The starting design is a 64-residue helical minibinder that lays its second and third helices, with their adjoining loops, against a largely helical face of the transcription antitermination protein NusB. Every structure and binding outcome described here is a computational prediction, not a measurement.

Target sequence: MKSARRRSRELATQGLYQWLLSGSPGGEIDAQLRGAQGFDKADHEHLDAILHGVIRDSEALSAAIAPCLDRPIEQLSPVERAVLLVAAFELKNHVDIPYRVVINEAVELAKTFGGADGYKYVNGVLDKLSAQLRVDETQAARKR

Starting binder: MTEEEREEEEKRRLRAIIARILLRQGGNPEIARFFFSISPVEQLRRILENEAKFYGVDIREFEE

From the binder's helix 2, I31, F34, F35 and F36 gather around target Y17 and F113, while binder N28, in the preceding loop, hydrogen-bonds to the backbone of target T112. Helix 3 runs over target L21 and S22, with binder E51 bonded to target Y17 and binder F54 resting on target Q75 to P78. Each mutant is built from, and compared with, the best design so far, called the reference. Mutations always refer to the binder.

## Mutant 1

F35L+F36L+I38G+Q43M alters helix 2, the following loop and helix 3. Both phenylalanines touch target Y17, I38 lies on target Q32 and A36, and Q43 hydrogen-bonds to target S24 and Q32. The prediction is that these mutations strengthen binding, and this mutant becomes the reference. Both leucines retain Y17, G38 gives up most contact, and M43 settles on target Q18 and S22. Smaller side chains may let the helices seat better.

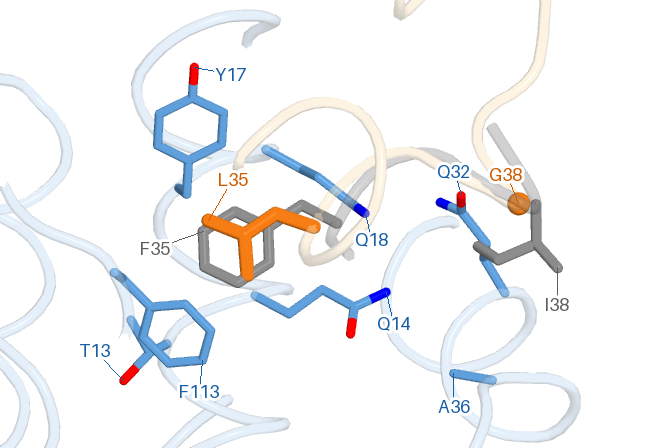
F35L and I38G near target Y17, Q32 and F113, with old side chains gray, new ones orange and target residues blue. Dashes in these pictures mark polar contacts in a single prediction; the text follows the consensus of the predictions, so the two can differ.

## Mutant 2

R46W+I47S+E51K changes helix 3, where R46 bonds to target S24, I47 covers target Y17, Q18 and L21, and E51 bonds to Y17. Predicted binding is greatly weakened relative to the reference. No reliable pose emerges, but stripping nonpolar surface while reversing a neighboring charge plausibly unseats the helix.

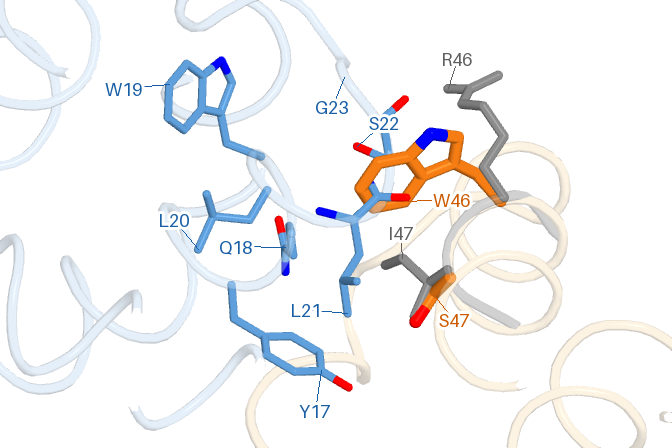
R46W and I47S, laid onto the reference pose, near target Y17, L21 and S22.

## Mutant 3

N28D+I31K+E51L replaces residues that meet the target at T112 to G114, at Y17 and V79, and at Y17 and L21, respectively. Owing to these mutations, the modelled complex weakens. K31 finds the backbone of target K111 and G114, but D28 disengages and L51 keeps only target L21. The new hydrogen bonds apparently fail to repay those lost.

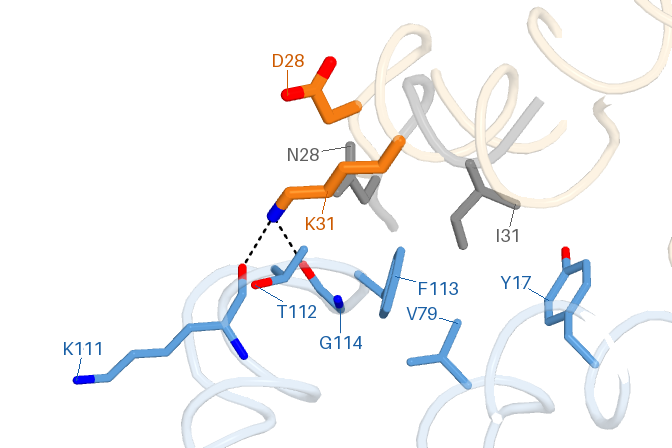
I31K and N28D near target Y17, V79 and K111 to G114.

## Mutant 4

F34I+L36F moves an aromatic ring along helix 2, where F34 touches target F113 and L36 touches target Y17. Grafting the pair onto the reference loosens its predicted grip. F36 still meets Y17, whereas I34 only grazes target Q14. Lost packing or isoleucine's lower helix preference may contribute.

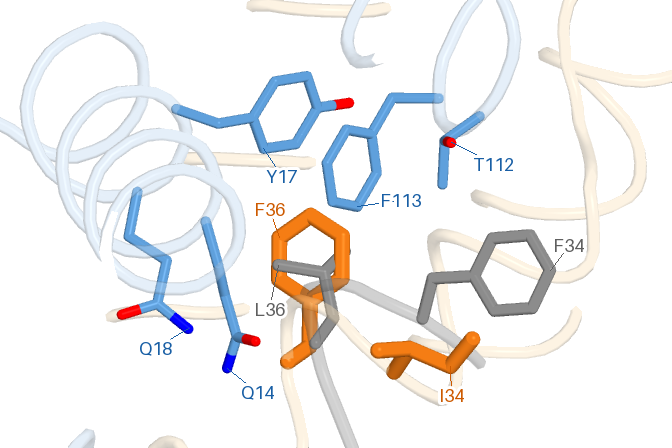
L36F and F34I beside target Q14, Y17 and F113.

## Mutant 5

G26Y+L35R+P40A+E51Q alters two loop residues with marginal contacts, along with L35, set among target Q14, Y17 and F113, and E51, bonded to Y17. Put simply, this binder is expected to stick far less tightly. Its placement is uncertain, though burying arginine between aromatic rings could be costly.

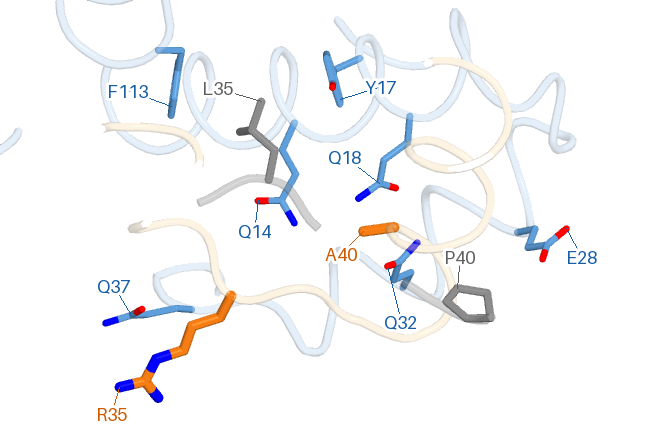
L35R and P40A, superimposed on the reference pose, near target Y17, Q32 and F113.

## Mutant 6

N28W+E51W+F54S replaces the hydrogen-bond partners of target T112 and Y17 and the ring lying on target Q75 to P78. In this mutant, computed recognition of the target is much poorer. No dependable arrangement is found. The tryptophans may crowd sites suited to smaller polar groups, and serine offers little packing surface.

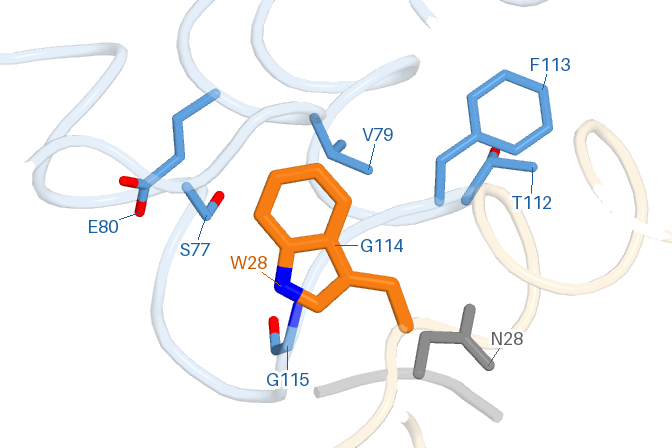
N28W, placed on the reference pose, near target V79 and T112 to G115.

## Mutant 7

G26L+G27N+N28Y+S39Q is confined to loops. Both glycines skim target G115, N28 bonds to target T112, and S39 to target Q18. The expectation is that these mutations weaken binding severely. The contacts cannot be assigned with confidence, but three adjacent substitutions may distort the turn before helix 2.

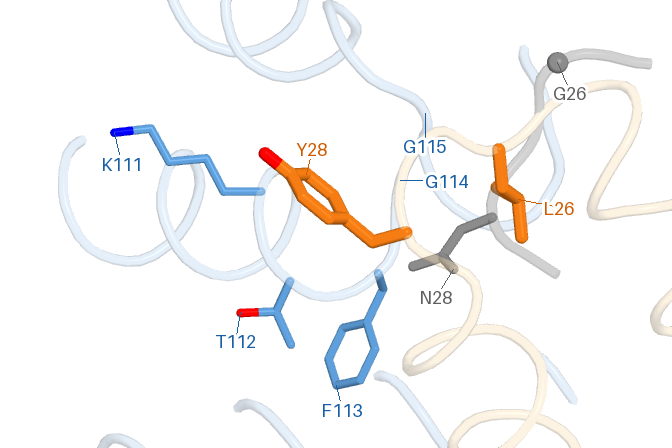
N28Y and G26L, overlaid on the reference pose, beside target K111 to G115.

## Mutant 8

S39G+E51F removes side chains that hydrogen-bond to target Q18 and Y17, respectively. Relative to the reference, predicted binding is much weaker. F51 still lies on target L21 but cannot accept the tyrosine's hydrogen bond, and G39 scarcely reaches target Q32. This suggests that at least one of the original side chains matters considerably.

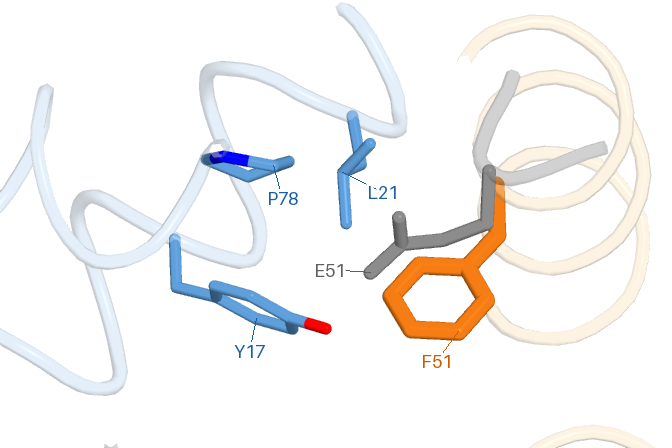
E51F with target Y17, L21 and P78.

## Mutant 9

L35F+S39F+M43A+F54R changes three residues that contact target Q18, plus the ring on target Q75 to P78. With these mutations, the computed complex weakens sharply, and no trustworthy pose remains. Since F35 is compatible with docking in the starting design, suspicion falls more on the others, notably the loss of nonpolar packing from helix 3.

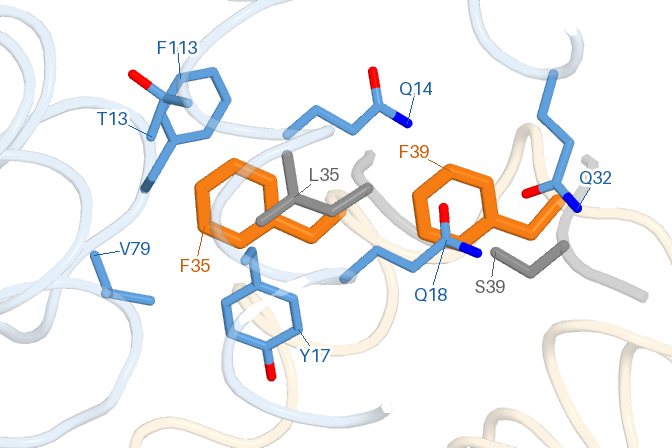
L35F and S39F near target Y17, Q18, Q32 and F113.

## Mutant 10

L35M+L36R+R46H+F54L replaces both leucines on target Y17, the arginine bonded to target S24, and the ring against target P78. Introducing them into the reference greatly loosens its modelled hold. The binder has no well-defined position, so a penalty from added charge near Y17 or reduced reach from helix 3 remains conjecture.

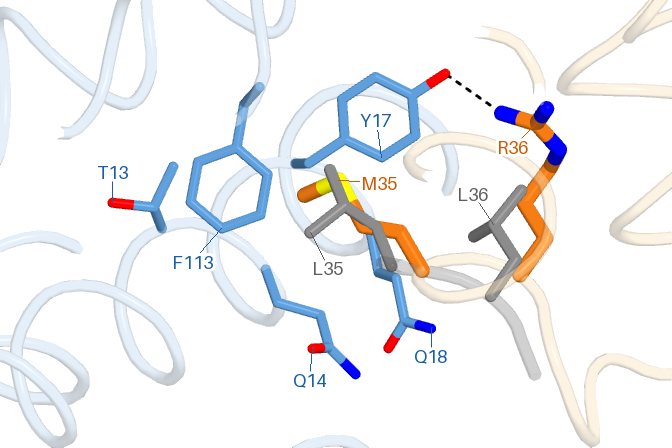
L35M and L36R beside target Q14, Y17 and F113.

## Mutant 11

R46P+I47V+F54I alters the helix 3 contacts around target S22, L21 and P78, respectively. In short, the binder is predicted to stick much less tightly. P46 loses target S22 and S24, V47 loses target Q18, and I54 keeps only P78. The shorter side chains seem to underfill the surface, and proline may also disturb the helix.

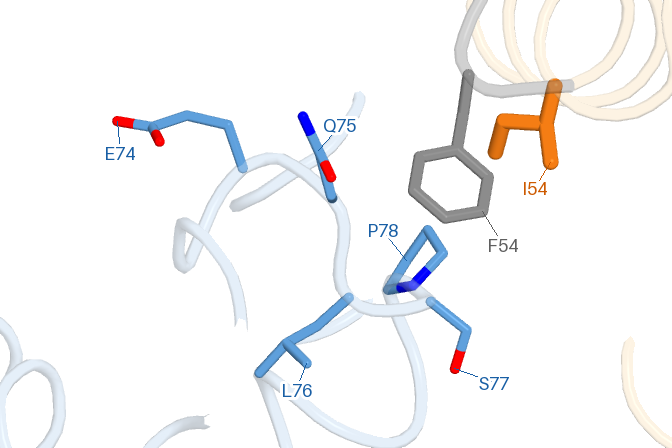
F54I against target E74 to P78.

## Mutant 12

L35F+I47S changes residues that share target Y17, with I47 also covering target Q18 and L21. Predicted recognition in this mutant is far poorer. F35 keeps the leucine's contacts and adds target T13, whereas S47 retains only L21. The missing isoleucine bulk is the likelier cause, although neither mutation is tested alone.

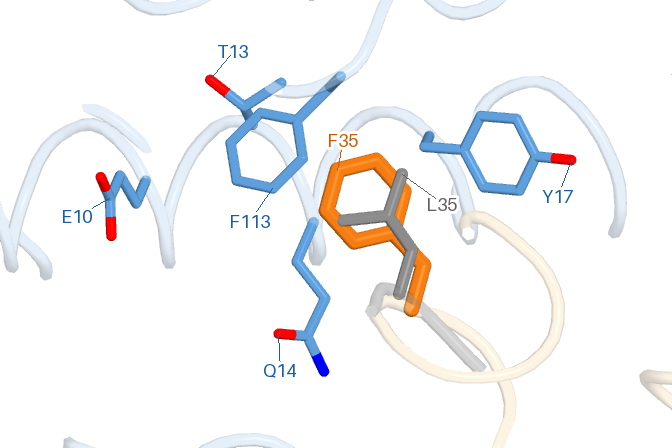
L35F among target T13, Q14, Y17 and F113.

## Mutant 13

G27Y+S39L enlarges two loop residues: G27, which just brushes target G115, and S39, which bonds to target Q18. The prediction is that the pair strengthens binding, making this the new reference. Y27 hydrogen-bonds to target S77 and covers target V79, G114 and G115, while L39 lies on target Q18 and Q32. Binder G26 and N28 gain backbone bonds to target G115 and F113. The better-anchored loops probably outweigh some packing lost from helix 2.

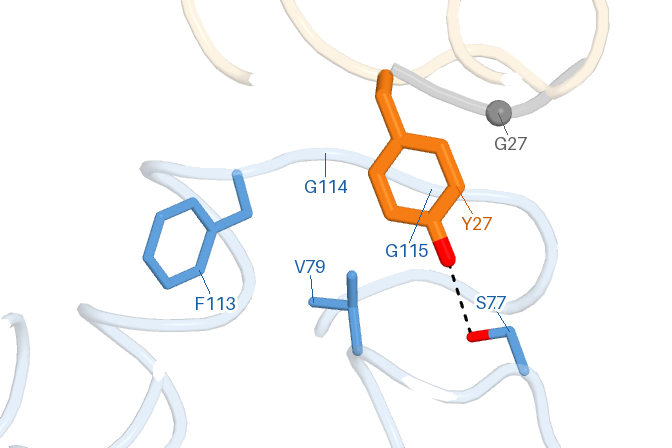
G27Y beside target S77, V79, G114 and G115.

## Mutant 14

L22A+I47L shortens a helix 1 leucine at the fringe of target Y17 and reshapes the residue on target Y17 and L21. Computed binding is greatly weakened relative to the reference, with no convincing pose. The earlier contacts do not explain so large an effect. Binder L22 may support the fold, or position 47 may need isoleucine's branching.

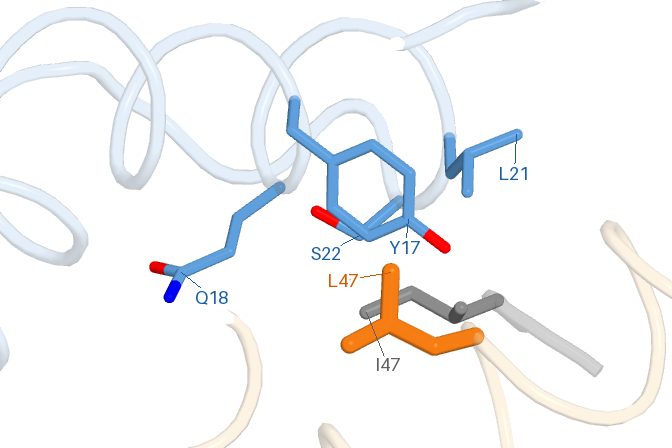
I47L near target Y17, Q18, L21 and S22.

## Mutant 15

N28W+E51F puts aromatics in place of the asparagine bonded to target T112 and F113 and the glutamate bonded to target Y17. Owing to this pair, the modelled complex weakens markedly. The pose shifts, both new rings make only glancing contact, and binder Y27 leaves target V79 and G114. The original polar residues probably help set the binder's alignment.

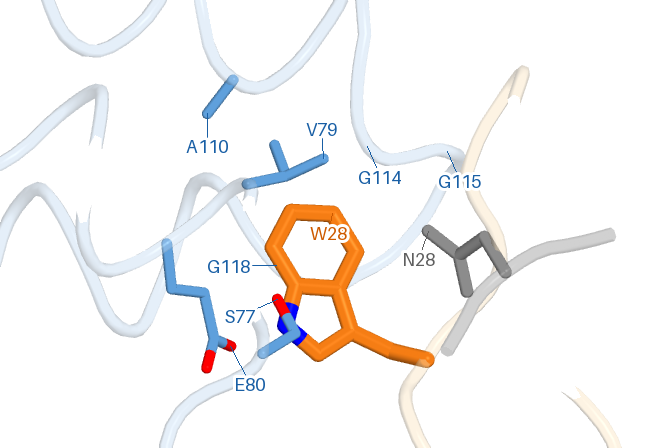
N28W near target S77, V79 and G115, with the old binder laid onto the new pose.

## Mutant 16

Q25K+F34Y+M43I+N50H changes the residues hydrogen-bonded to target A116, Q14 and L21, together with M43, which spans target S22, E28 and I29. Grafted onto the reference, these mutations loosen its predicted grip substantially. K25 keeps its backbone bond, Y34 meets target T112 and F113, and H50 rests on target L21 and P78. However, I43 loses E28 and I29, and binder L35 loses target Q14 and Q18, suggesting poorer central seating.

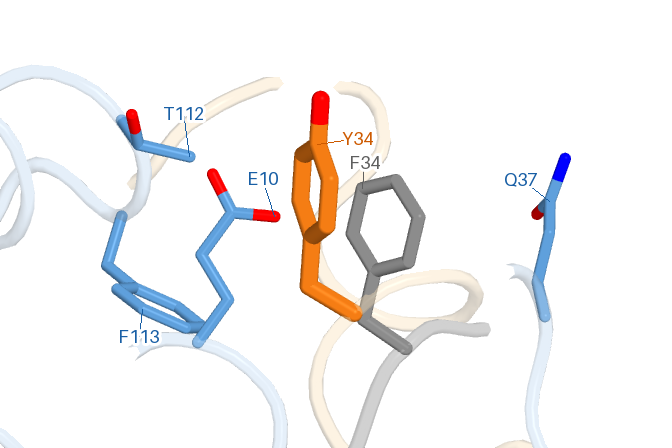
F34Y with target E10, Q37, T112 and F113.

## Mutant 17

N28Y+F34H+R46T replaces residues bonded to the target at T112 and F113, at Q14, and at S22 and S24, respectively. Put simply, the binder is expected to adhere far more weakly. H34 preserves its backbone bond, but Y28 and T46 lose their hydrogen bonds, as does binder G26 with target G115. Tyrosine at position 28 may be too bulky for the loops to pair.

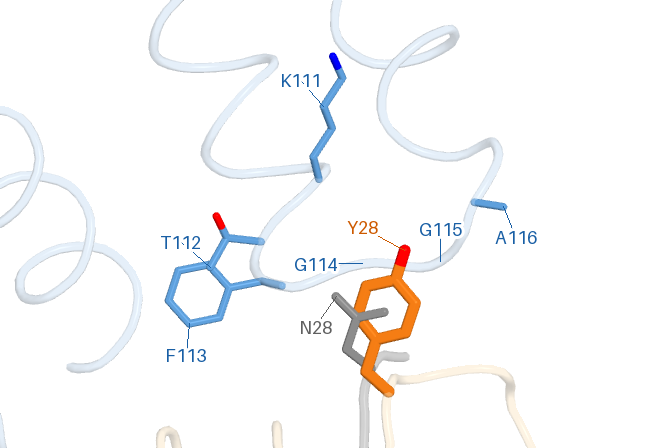
N28Y alongside target K111 to A116.

## Mutant 18

E9R+Q25E+Y27L+M43Q alters E9, which lacks a stable partner, Q25 and Y27, bonded to target A116 and S77, and M43, lying on target S22, E28 and I29. In this mutant, modelled recognition is poorer. Q43 hydrogen-bonds to target S24, E28 and Q32, but L27 hardly engages, and binder positions 25, 26 and 28 lose their bonds to the target backbone. Y27 may therefore brace the whole loop.

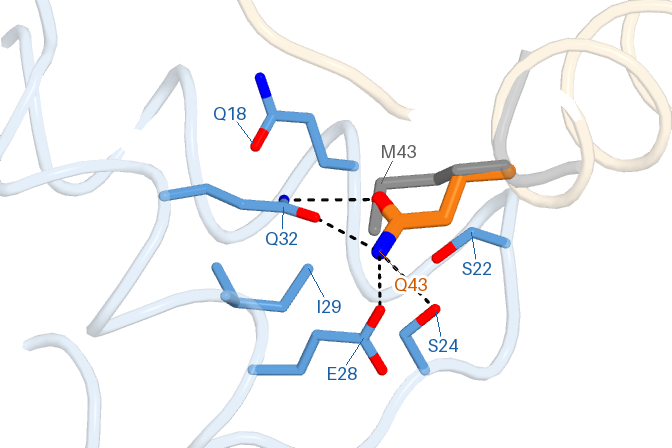
M43Q among target S22, S24, E28 and Q32.

## Mutant 19

F34R+L36V+N50K changes F34, whose backbone bonds to target Q14, L36, at the edge of target Y17, and N50, bonded to the backbone of target L21. These mutations are predicted to strengthen binding and are carried forward. R34 keeps its bond and reaches target Q37, which also hydrogen-bonds to binder E30. K50 lies along L21, V36 has no lasting contact, and binder N28 releases target T112. Engaging Q37 plausibly accounts for part of the gain.

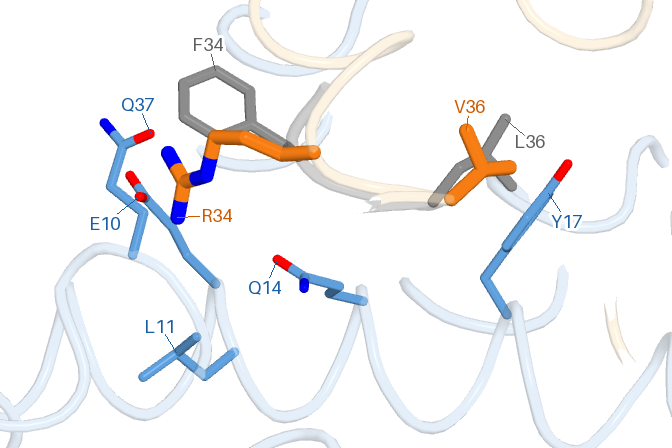
F34R and L36V near target Q14, Y17 and Q37.

## The resulting design

Mutant 19 is the best design overall, with predicted binding far stronger than at the start. It carries G27Y+F34R+L35's parent change F35L, together with F36V+I38G+S39L+Q43M+N50K.

Final binder: MTEEEREEEEKRRLRAIIARILLRQGYNPEIARRLVSGLPVEMLRRILEKEAKFYGVDIREFEE

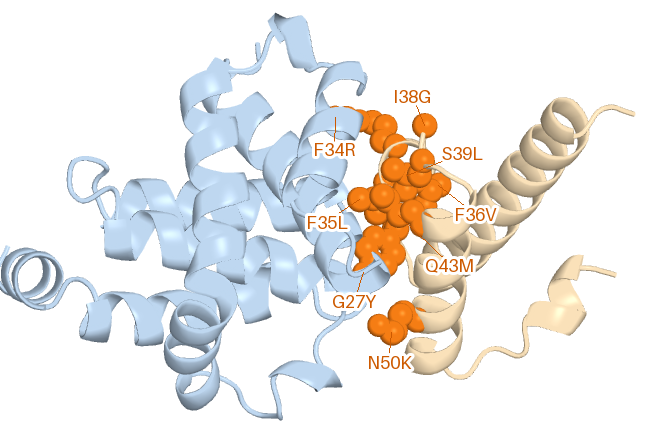
The final complex, with the target pale blue, the binder pale orange and side chains that differ from the start as orange spheres.

Because every mutant combines mutations, preferences at single positions are inferences. At the center, around target Y17, Q18 and L21, the predictions favor medium-sized aliphatic side chains, namely binder L35, L39 and I47, with binder E51 accepting a hydrogen bond from Y17. Helix 3 extends this surface with the long M43 and R46 near target S22 and the aromatic F54 over target Q75 to P78. In the binder's first loop, the favored pair is Y27, reaching target S77, and a compact N28 that allows backbone pairing with target F113.

Binder positions 34 and 50 accommodate long, positively charged side chains, and positions 36 and 38 need little bulk. The predictions disfavor combinations that put aromatics at 28, place charge at 31 or 35, shrink or reshape I47, or replace R46, E51 or F54.